Target: a dTDP-4-dehydrorhamnose 3,5-epimerase from Hyphomonadaceae, possibly one domain of it: MEIEHLDLPGLMLVTPRVFEDGRGSFSEMFNEREFQRRTGVDFRVVQVNRSVSAQINTIRGLHAQMPPDAQAKLLRVEHGRILDCVVDIRRGSPTYLGSVTIELSDEDDTQLFVPKGFLHGFRTMEPNTRVIYKVDAHYSPQTERSVRFDDADLGCDWQLVGGEELHLSDKDRDGMAFTDLDNAFAYQPVRM
Binder: a 64-residue minibinder, the first working design: MLVLKIIFPNAILEVYKTSDDEYHVIHESNKGVRFGIDISKKDLEEFLEIVMEHHEVVEIIRFD

The two are predicted to dock like this:
């Protein structure tokens, strides 16, 4: 298991080791003990989700669940390709409202670990894109928030050139402005 | 206006001055991972100190 720390504190790329032989390959896609040992993070998966987006330029997000139902996420593209964006919304973070944009695909086993306190979303770049998410809190519609993917105060660069047909749920299409979000996340300033 | 470029072995960080006390930072790896933030001069100095503490700097280029 290889860990790459990204520019937002706690955001990480997680790359499993691949064991190859004449039959193909074997990978431990997630090992909770090894993850805690390597990162110090206690990520206890309670729910695994799959999204299947039929059309290119399907947008999901930006989402977060507010405390007490905050979610950390470990996500991977099982088929296809996404442009993933995360925004640090932890008040007092040295990277508050900083963003990371990253392309993820089925071409490797790279996974993105998104800590609690981030807005998260993605744009699909291929048809029939399949994304798997491990989360450490159950879905909670009462605490889930949807913020506009193209909010003017957030830095997500979706790499849209104009003229694309975008596919969103009504909830995401009607997402709130970030300035209206009842943001309850706070950053713990240390050891980053 | 580009005011600072920091070159790392596998990434480039660029700082653009957008107003008197506003800066835009882009940090992009050779794998296409792109960080972006709009920050004040004070927060910029603190951020750059952290980044350079944790990464090998190949070159620093100033444009003013």

The structures here are models, and every gain or loss is a computed change in binding, not something measured at the bench; whether any of these designs really binds is unknown.

### Trial 1: positions 34 and 36

Arg34→Gln + Gly36→Pro on the binder: predicted binding well down vs. the working design. Both residues sit on the binder's strand 4, which pairs with a target strand. Arg34 bonds backbone to backbone with the target's Thr101 and forms a salt bridge with its Asp157, while Gly36 uses its backbone to hydrogen-bond Ser99. The mutant gives no pose reliable enough to read new contacts from. Proline lacks the backbone N–H that other residues offer, so it may disrupt the pairing at Ser99. The working design stays put.

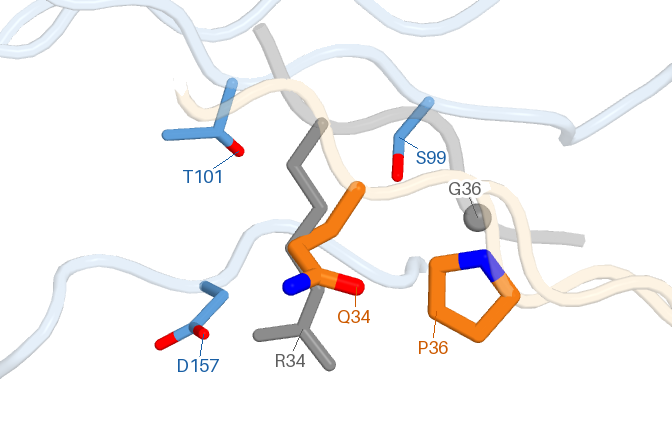
Close-up of Arg34→Gln + Gly36→Pro, with the old side chains in gray, the new ones in orange and the target's Ser99, Thr101 and Asp157 in blue. Only one of the repeated predictions is pictured each time, with dashes for its possible hydrogen bonds; only those that persist from model to model count as bonds in the text.

### Trial 2: positions 34 and 37

Against the working design, the Arg34→Lys + Ile37→Asn mutant loses heavily on predicted affinity. Ile37, also on strand 4, packs against the target's Thr95 and Gly98. Lys34 keeps the positive charge that faces Asp157, but again there is no trustworthy pose, so nobody can say whether the salt bridge survives. A plausible factor is that asparagine swaps a greasy side chain for a polar one. Neither swap is kept.

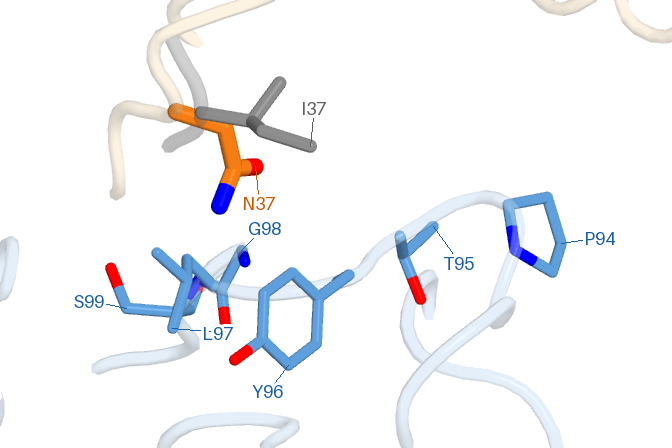
Close-up of Ile37→Asn laid onto the earlier design's pose, with target residues Pro94 to Ser99.

### Trial 3: positions 34 and 35

If Arg34→Leu + Phe35→Leu is engineered into this binder, the target is predicted to find it a looser partner. Leu34 keeps the backbone pairing with Thr101 but loses the salt bridge with Asp157. Phe35 packs on the target's Asp7, Leu8, Thr95 and Val100; Leu35 covers only Asp7 and Gly98. The binder's His54 does pick up the target's His5. My inference is that an uncharged side chain has no answer to Asp157, though the pair can't be split here. The working design is unchanged.

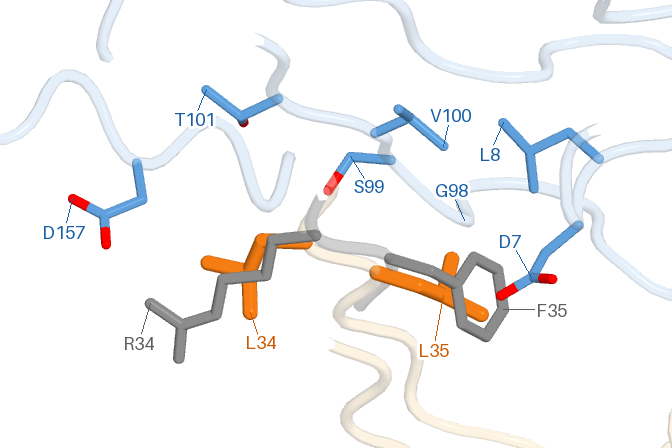
Close-up of Arg34→Leu + Phe35→Leu, with target residues including Asp7, Leu8, Val100 and Asp157.

### Trial 4: positions 35 and 47

Phe35→Leu + Phe47→Tyr on the binder: predicted binding well down vs. the working design. Leu35 is back, this time with a swap on helix 1, where Phe47 packs on the target's Thr95. Tyrosine keeps the ring and adds a hydroxyl. There is no dependable pose for the mutant, so the new contacts are unknown. Leucine's smaller, non-aromatic side chain probably fills less of the space around Leu8 and Val100, but Tyr47 could share the blame. Both swaps are dropped.

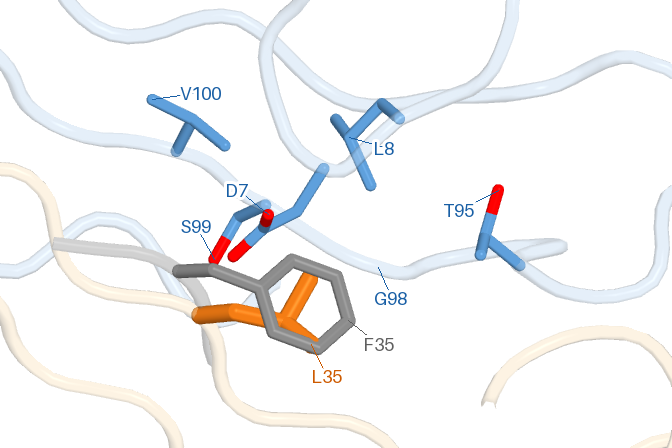
Close-up of Phe35→Leu, with target residues including Asp7, Leu8, Thr95 and Val100.

### Trial 5: positions 36 and 46

Against the working design, the Gly36→Gln + Glu46→Tyr mutant wins on predicted affinity. Gln36 keeps the backbone pairing and a hydrogen bond to Ser99, and it now lies against the target's Gly155. On helix 1, Glu46 has no lasting contact with the target, whereas Tyr46 rests on Pro94. The likely reason is added surface: glycine has no side chain to offer, and an aromatic ring suits a proline. The two gains can't be separated. Both swaps carry forward.

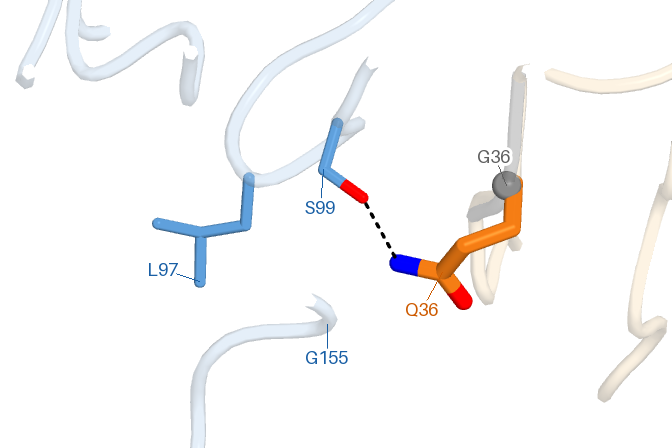
Close-up of Gly36→Gln, with the target's Leu97, Ser99 and Gly155.

### Trial 6: positions 34 and 37

If Arg34→Thr + Ile37→Asn is engineered into this binder, the target is predicted to find it a looser partner. Thr34 still pairs with Thr101 through the backbone, but the salt bridge with Asp157 is gone. Asn37 holds on to Thr95 and Gly98, and its side chain even hydrogen-bonds the backbone of Gly98. So position 37 loses no listed contact, and the missing charge at 34 is the more visible cost. The working design stands.

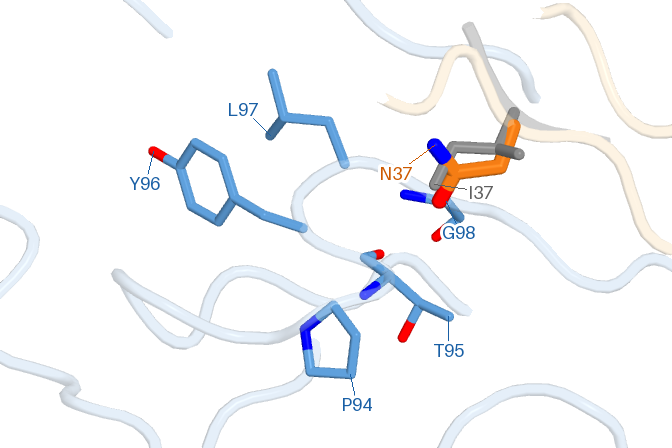
Close-up of Ile37→Asn, with target residues Pro94 to Gly98.

### Trial 7: positions 27 and 35

His27→Lys + Phe35→Met on the binder: predicted binding up vs. the working design. On strand 3, His27 packs on and hydrogen-bonds the target's Asp7; Lys27 stays packed there and makes a salt bridge instead. Met35 keeps Asp7 and Val100 but gives up Leu8 and Thr95. Since position 35 loses contacts, the firm positive charge opposite Asp7 looks like the better explanation, though no mutant tests it alone. Both swaps go into the working design.

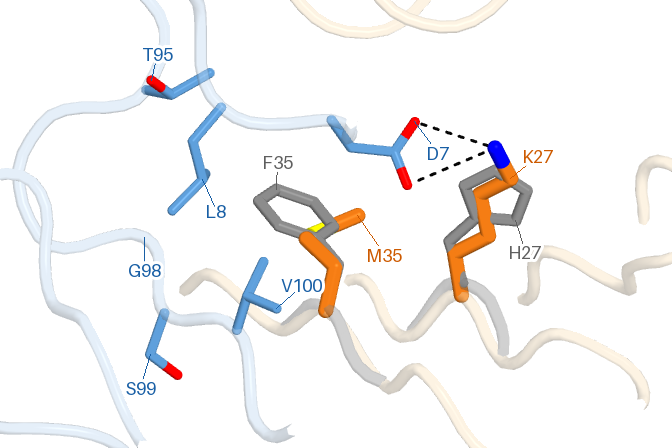
Close-up of His27→Lys + Phe35→Met, with target residues including Asp7, Leu8, Thr95 and Val100.

### Trial 8: positions 33 and 35

Against the working design, the Val33→Ile + Met35→Phe mutant ties on predicted affinity. Ile33, on strand 4, packs on the target's Ile102 just as Val33 does. Phe35 brings back the contacts with Leu8 and Thr95 while keeping Asp7 and Val100. Those extra contacts don't show up as a gain. Methionine and phenylalanine are both large and greasy, which may be why they trade so evenly. Neither swap is adopted.

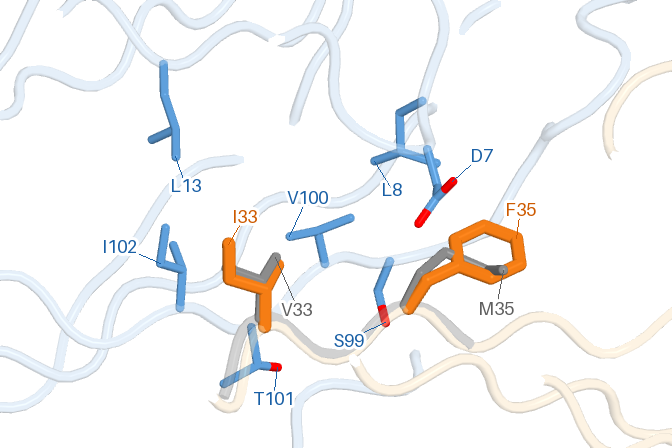
Close-up of Val33→Ile + Met35→Phe, with target residues including Asp7, Leu8, Val100 and Ile102.

### Trial 9: positions 24 and 46

If His24→Phe + Tyr46→Glu is engineered into this binder, the target is predicted to find it an unchanged partner. Position 24, on strand 3, has no steady target contact with either residue. Glu46 still lies against Pro94, as Tyr46 does. With the contacts this similar, a flat result is no surprise, and it suggests that the aromatic ring at 46 isn't essential here. The working design keeps His24 and Tyr46.

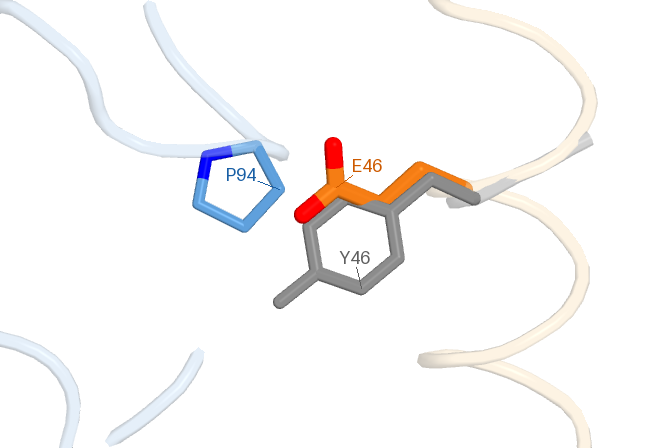
Close-up of Tyr46→Glu, with the target's Pro94.

### Trial 10: positions 47 and 50

Phe47→Leu + Ile50→Trp on the binder: predicted binding up vs. the working design. Both are on helix 1. Phe47 packs on Thr95, while Leu47 only grazes Asp7 and Thr95. Ile50 packs on Pro94; Trp50 instead covers Asp7 and Pro9, and its side chain hydrogen-bonds the backbone of Leu6. Elsewhere, Met35 reaches Leu8, Asp43 meets Pro94 and Tyr46 hydrogen-bonds Tyr187. Tryptophan's large aromatic surface probably drives this, but the swaps came together. Both are kept.

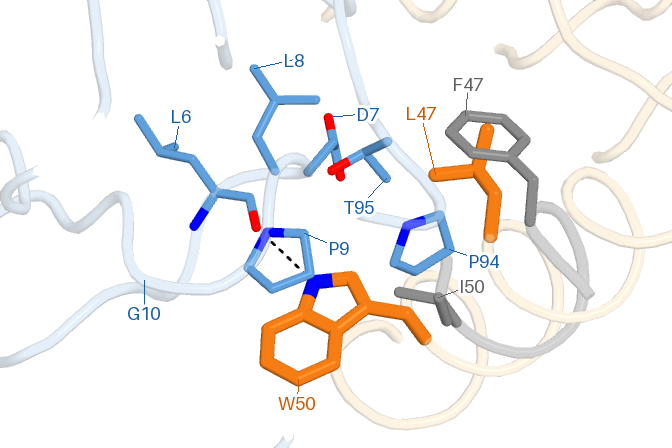
Close-up of Phe47→Leu + Ile50→Trp, with target residues including Leu6, Asp7, Pro9 and Thr95.

### Trial 11: positions 35 and 37

Against the working design, the Met35→Phe + Ile37→Lys mutant loses heavily on predicted affinity. Phe35 adds Thr95 and Gly98 to its contacts. Lys37 keeps Gly98, loses Thr95 and hydrogen-bonds the backbone of Tyr96 through its side chain. Salt bridges from Lys31 to Glu4 and Arg34 to Asp157 appear, while Gln36 leaves Gly155 and Tyr46 loses Tyr187. That mixed picture doesn't explain so large a drop. The working design is unchanged.

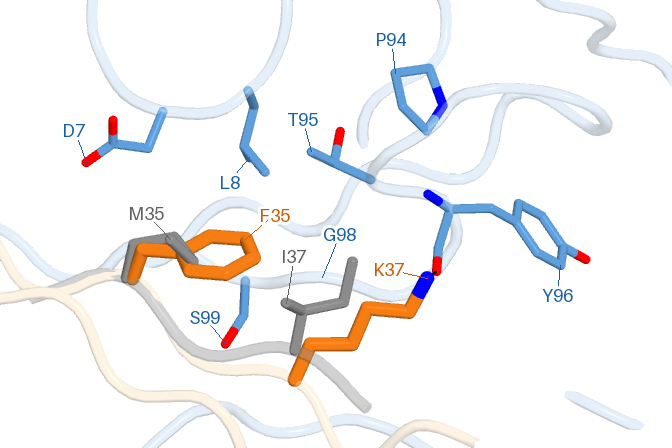
Close-up of Met35→Phe + Ile37→Lys, with target residues including Asp7, Thr95, Tyr96 and Gly98.

### Trial 12: positions 34 and 46

If Arg34→Asn + Tyr46→Ile is engineered into this binder, the target is predicted to find it an unchanged partner. In the current model Arg34 makes only its backbone pairing with Thr101, and Asn34 makes it too. Ile46 stays on Pro94 but loses the hydrogen bond to Tyr187, since its side chain has no polar group. With no Asp157 salt bridge there to lose, the swap at 34 may simply cost little. Neither change is taken up.

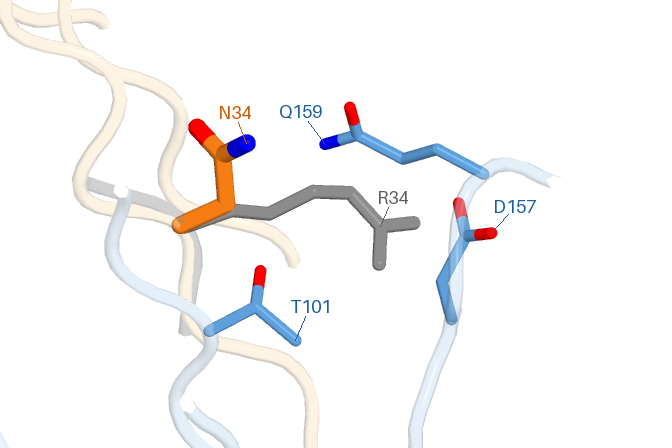
Close-up of Arg34→Asn, with the target's Thr101, Asp157 and Gln159.

### Trial 13: positions 34 and 37

Arg34→Glu + Ile37→Val on the binder: predicted binding down vs. the working design. Glu34 keeps the backbone pairing with Thr101 but brings a negative charge close to the target's Asp7, which is also negative. Val37 still touches Thr95 and Gly98, with a slightly smaller side chain. Charge repulsion is the likeliest culprit, although Val37 isn't cleared. Both swaps are left behind.

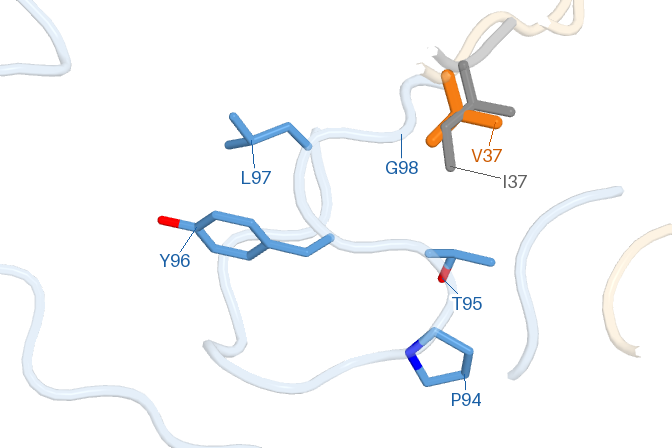
Close-up of Ile37→Val, with target residues Pro94 to Gly98.

### Trial 14: positions 35, 39 and 54

Against the working design, the Met35→Phe + Ile39→Val + His54→Glu mutant ties on predicted affinity. Phe35 adds Thr95 to Asp7, Leu8 and Val100. Position 39, at the edge of the contact, goes from brushing Pro94 to nothing steady. On helix 1, His54 gives up His5, and Glu54 only grazes Met192. Arg34 regains its salt bridge with Asp157, but Trp50 loses its bond to Leu6's backbone. Gains and losses may cancel. The working design stays.

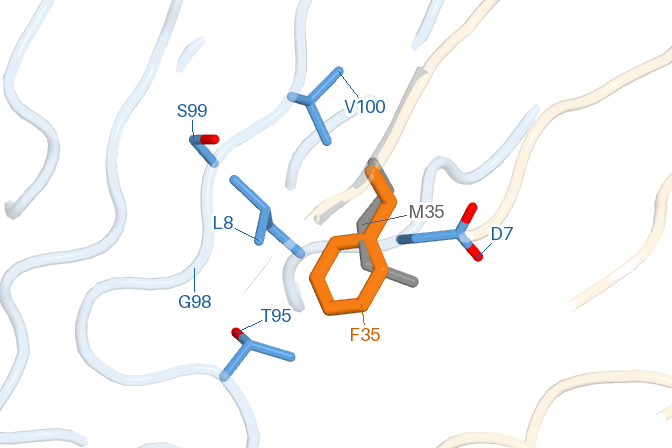
Close-up of Met35→Phe, with target residues including Asp7, Leu8, Thr95 and Val100.

### Trial 15: positions 35, 37 and 39

If Met35→Tyr + Ile37→Val + Ile39→Arg is engineered into this binder, the target is predicted to find it a much looser partner. Oddly, Tyr35 touches more than Met35, adding Thr95 and Gly98, and Arg39's side chain hydrogen-bonds the backbones of Pro94 and Tyr96. Val37 does lose Thr95, and Gln36 leaves Gly155. The contacts don't account for a drop this big, and three swaps at once hide the source. None is kept.

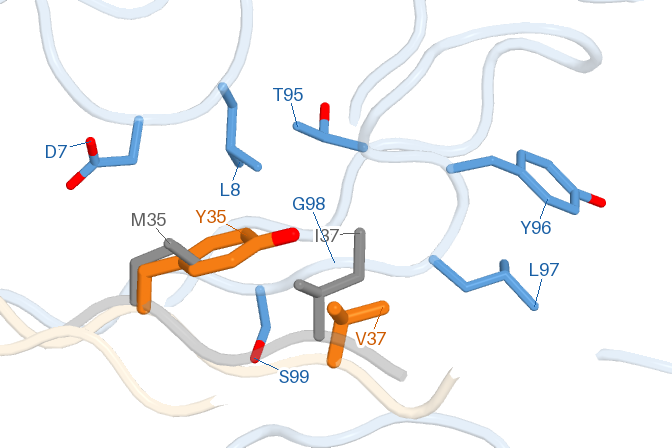
Close-up of Met35→Tyr + Ile37→Val, with target residues including Asp7, Leu8, Thr95 and Gly98.

### Trial 16: positions 33, 35 and 55

Val33→Ile + Met35→Phe + His55→Phe on the binder: predicted binding up vs. the working design. Ile33 stays on Ile102, and Phe35 adds Thr95. In the loop after helix 1, His55's side chain hydrogen-bonds the backbone of His5; Phe55 packs on Asp7 instead. Salt bridges from Lys31 to Glu4 and Arg34 to Asp157 return. The first two swaps tied as a pair before Trp50 arrived, so Phe55 may matter, but that isn't a clean test. All three carry forward.

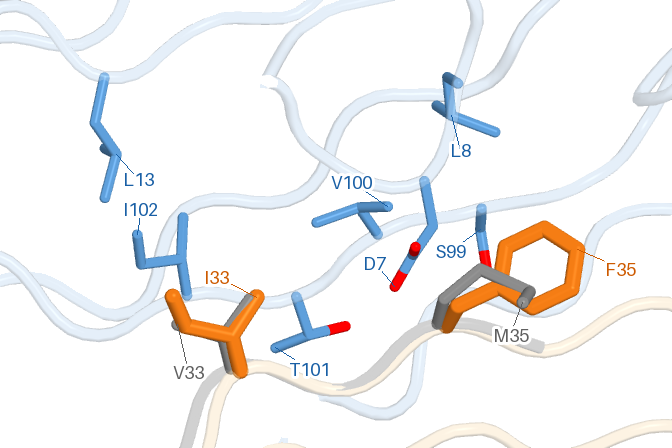
Close-up of Val33→Ile + Met35→Phe, with target residues including Asp7, Leu8, Thr101 and Ile102.

### Trial 17: positions 37 and 39

Against the working design, the Ile37→Lys + Ile39→Val mutant ties on predicted affinity. Ile37 packs on Thr95, Leu97 and Gly98. Lys37 trades Leu97 for Tyr96, and its side chain hydrogen-bonds the backbones of Pro94 and Tyr96. Position 39 has no steady contact either way. Lysine's polar end may make up for the lost greasy contact, so Lys37 isn't always costly. The working design remains as it was.

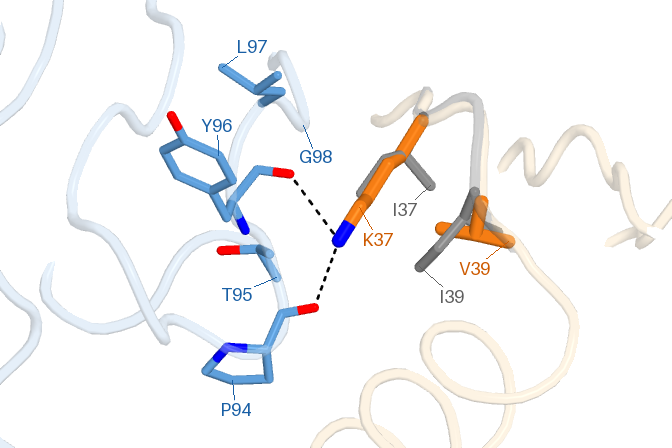
Close-up of Ile37→Lys + Ile39→Val, with target residues Pro94 to Gly98.

### Where it ends up

The best design overall is the one from trial 16, predicted to bind far better than the start. It carries Lys27, Ile33, Gln36, Tyr46, Leu47, Trp50 and Phe55, with Phe35 back as it began: MLVLKIIFPNAILEVYKTSDDEYHVIKESNKGIRFQIDISKKDLEYLLEWVMEHFEVVEIIRFD

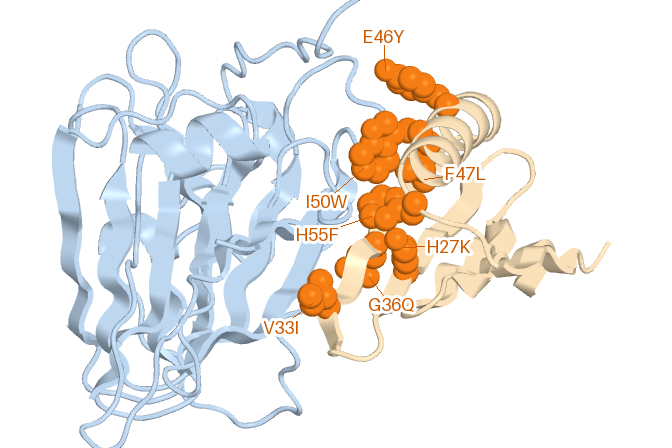
The whole final complex, with the target in pale blue, the binder in pale orange and the side chains that differ from the start as orange spheres.

### What this target wants from a binder

The predictions favor a strand that pairs with target residues Ser99 and Thr101, flanked by greasy and charged side chains. At 36, glutamine is favored over glycine, and proline is best avoided. At 35, use a large greasy residue: phenylalanine and methionine both do well, while leucine sits in two losing pairs. Tyrosine was tried only in a losing triple.

Positive charge suits the acidic spots: Lys27 by Asp7, Lys31 by Glu4 and Arg34 by Asp157. Avoid glutamate at 34; asparagine tied only when the salt bridge was already missing. Keep isoleucine at 37 by default, since no replacement improved on it, though lysine tied once.

On the helix and the loop after it, Trp50 and Phe55 add aromatic surface around Asp7, each seen only in company. Position 46 is forgiving: tyrosine, glutamate and isoleucine all rest on Pro94.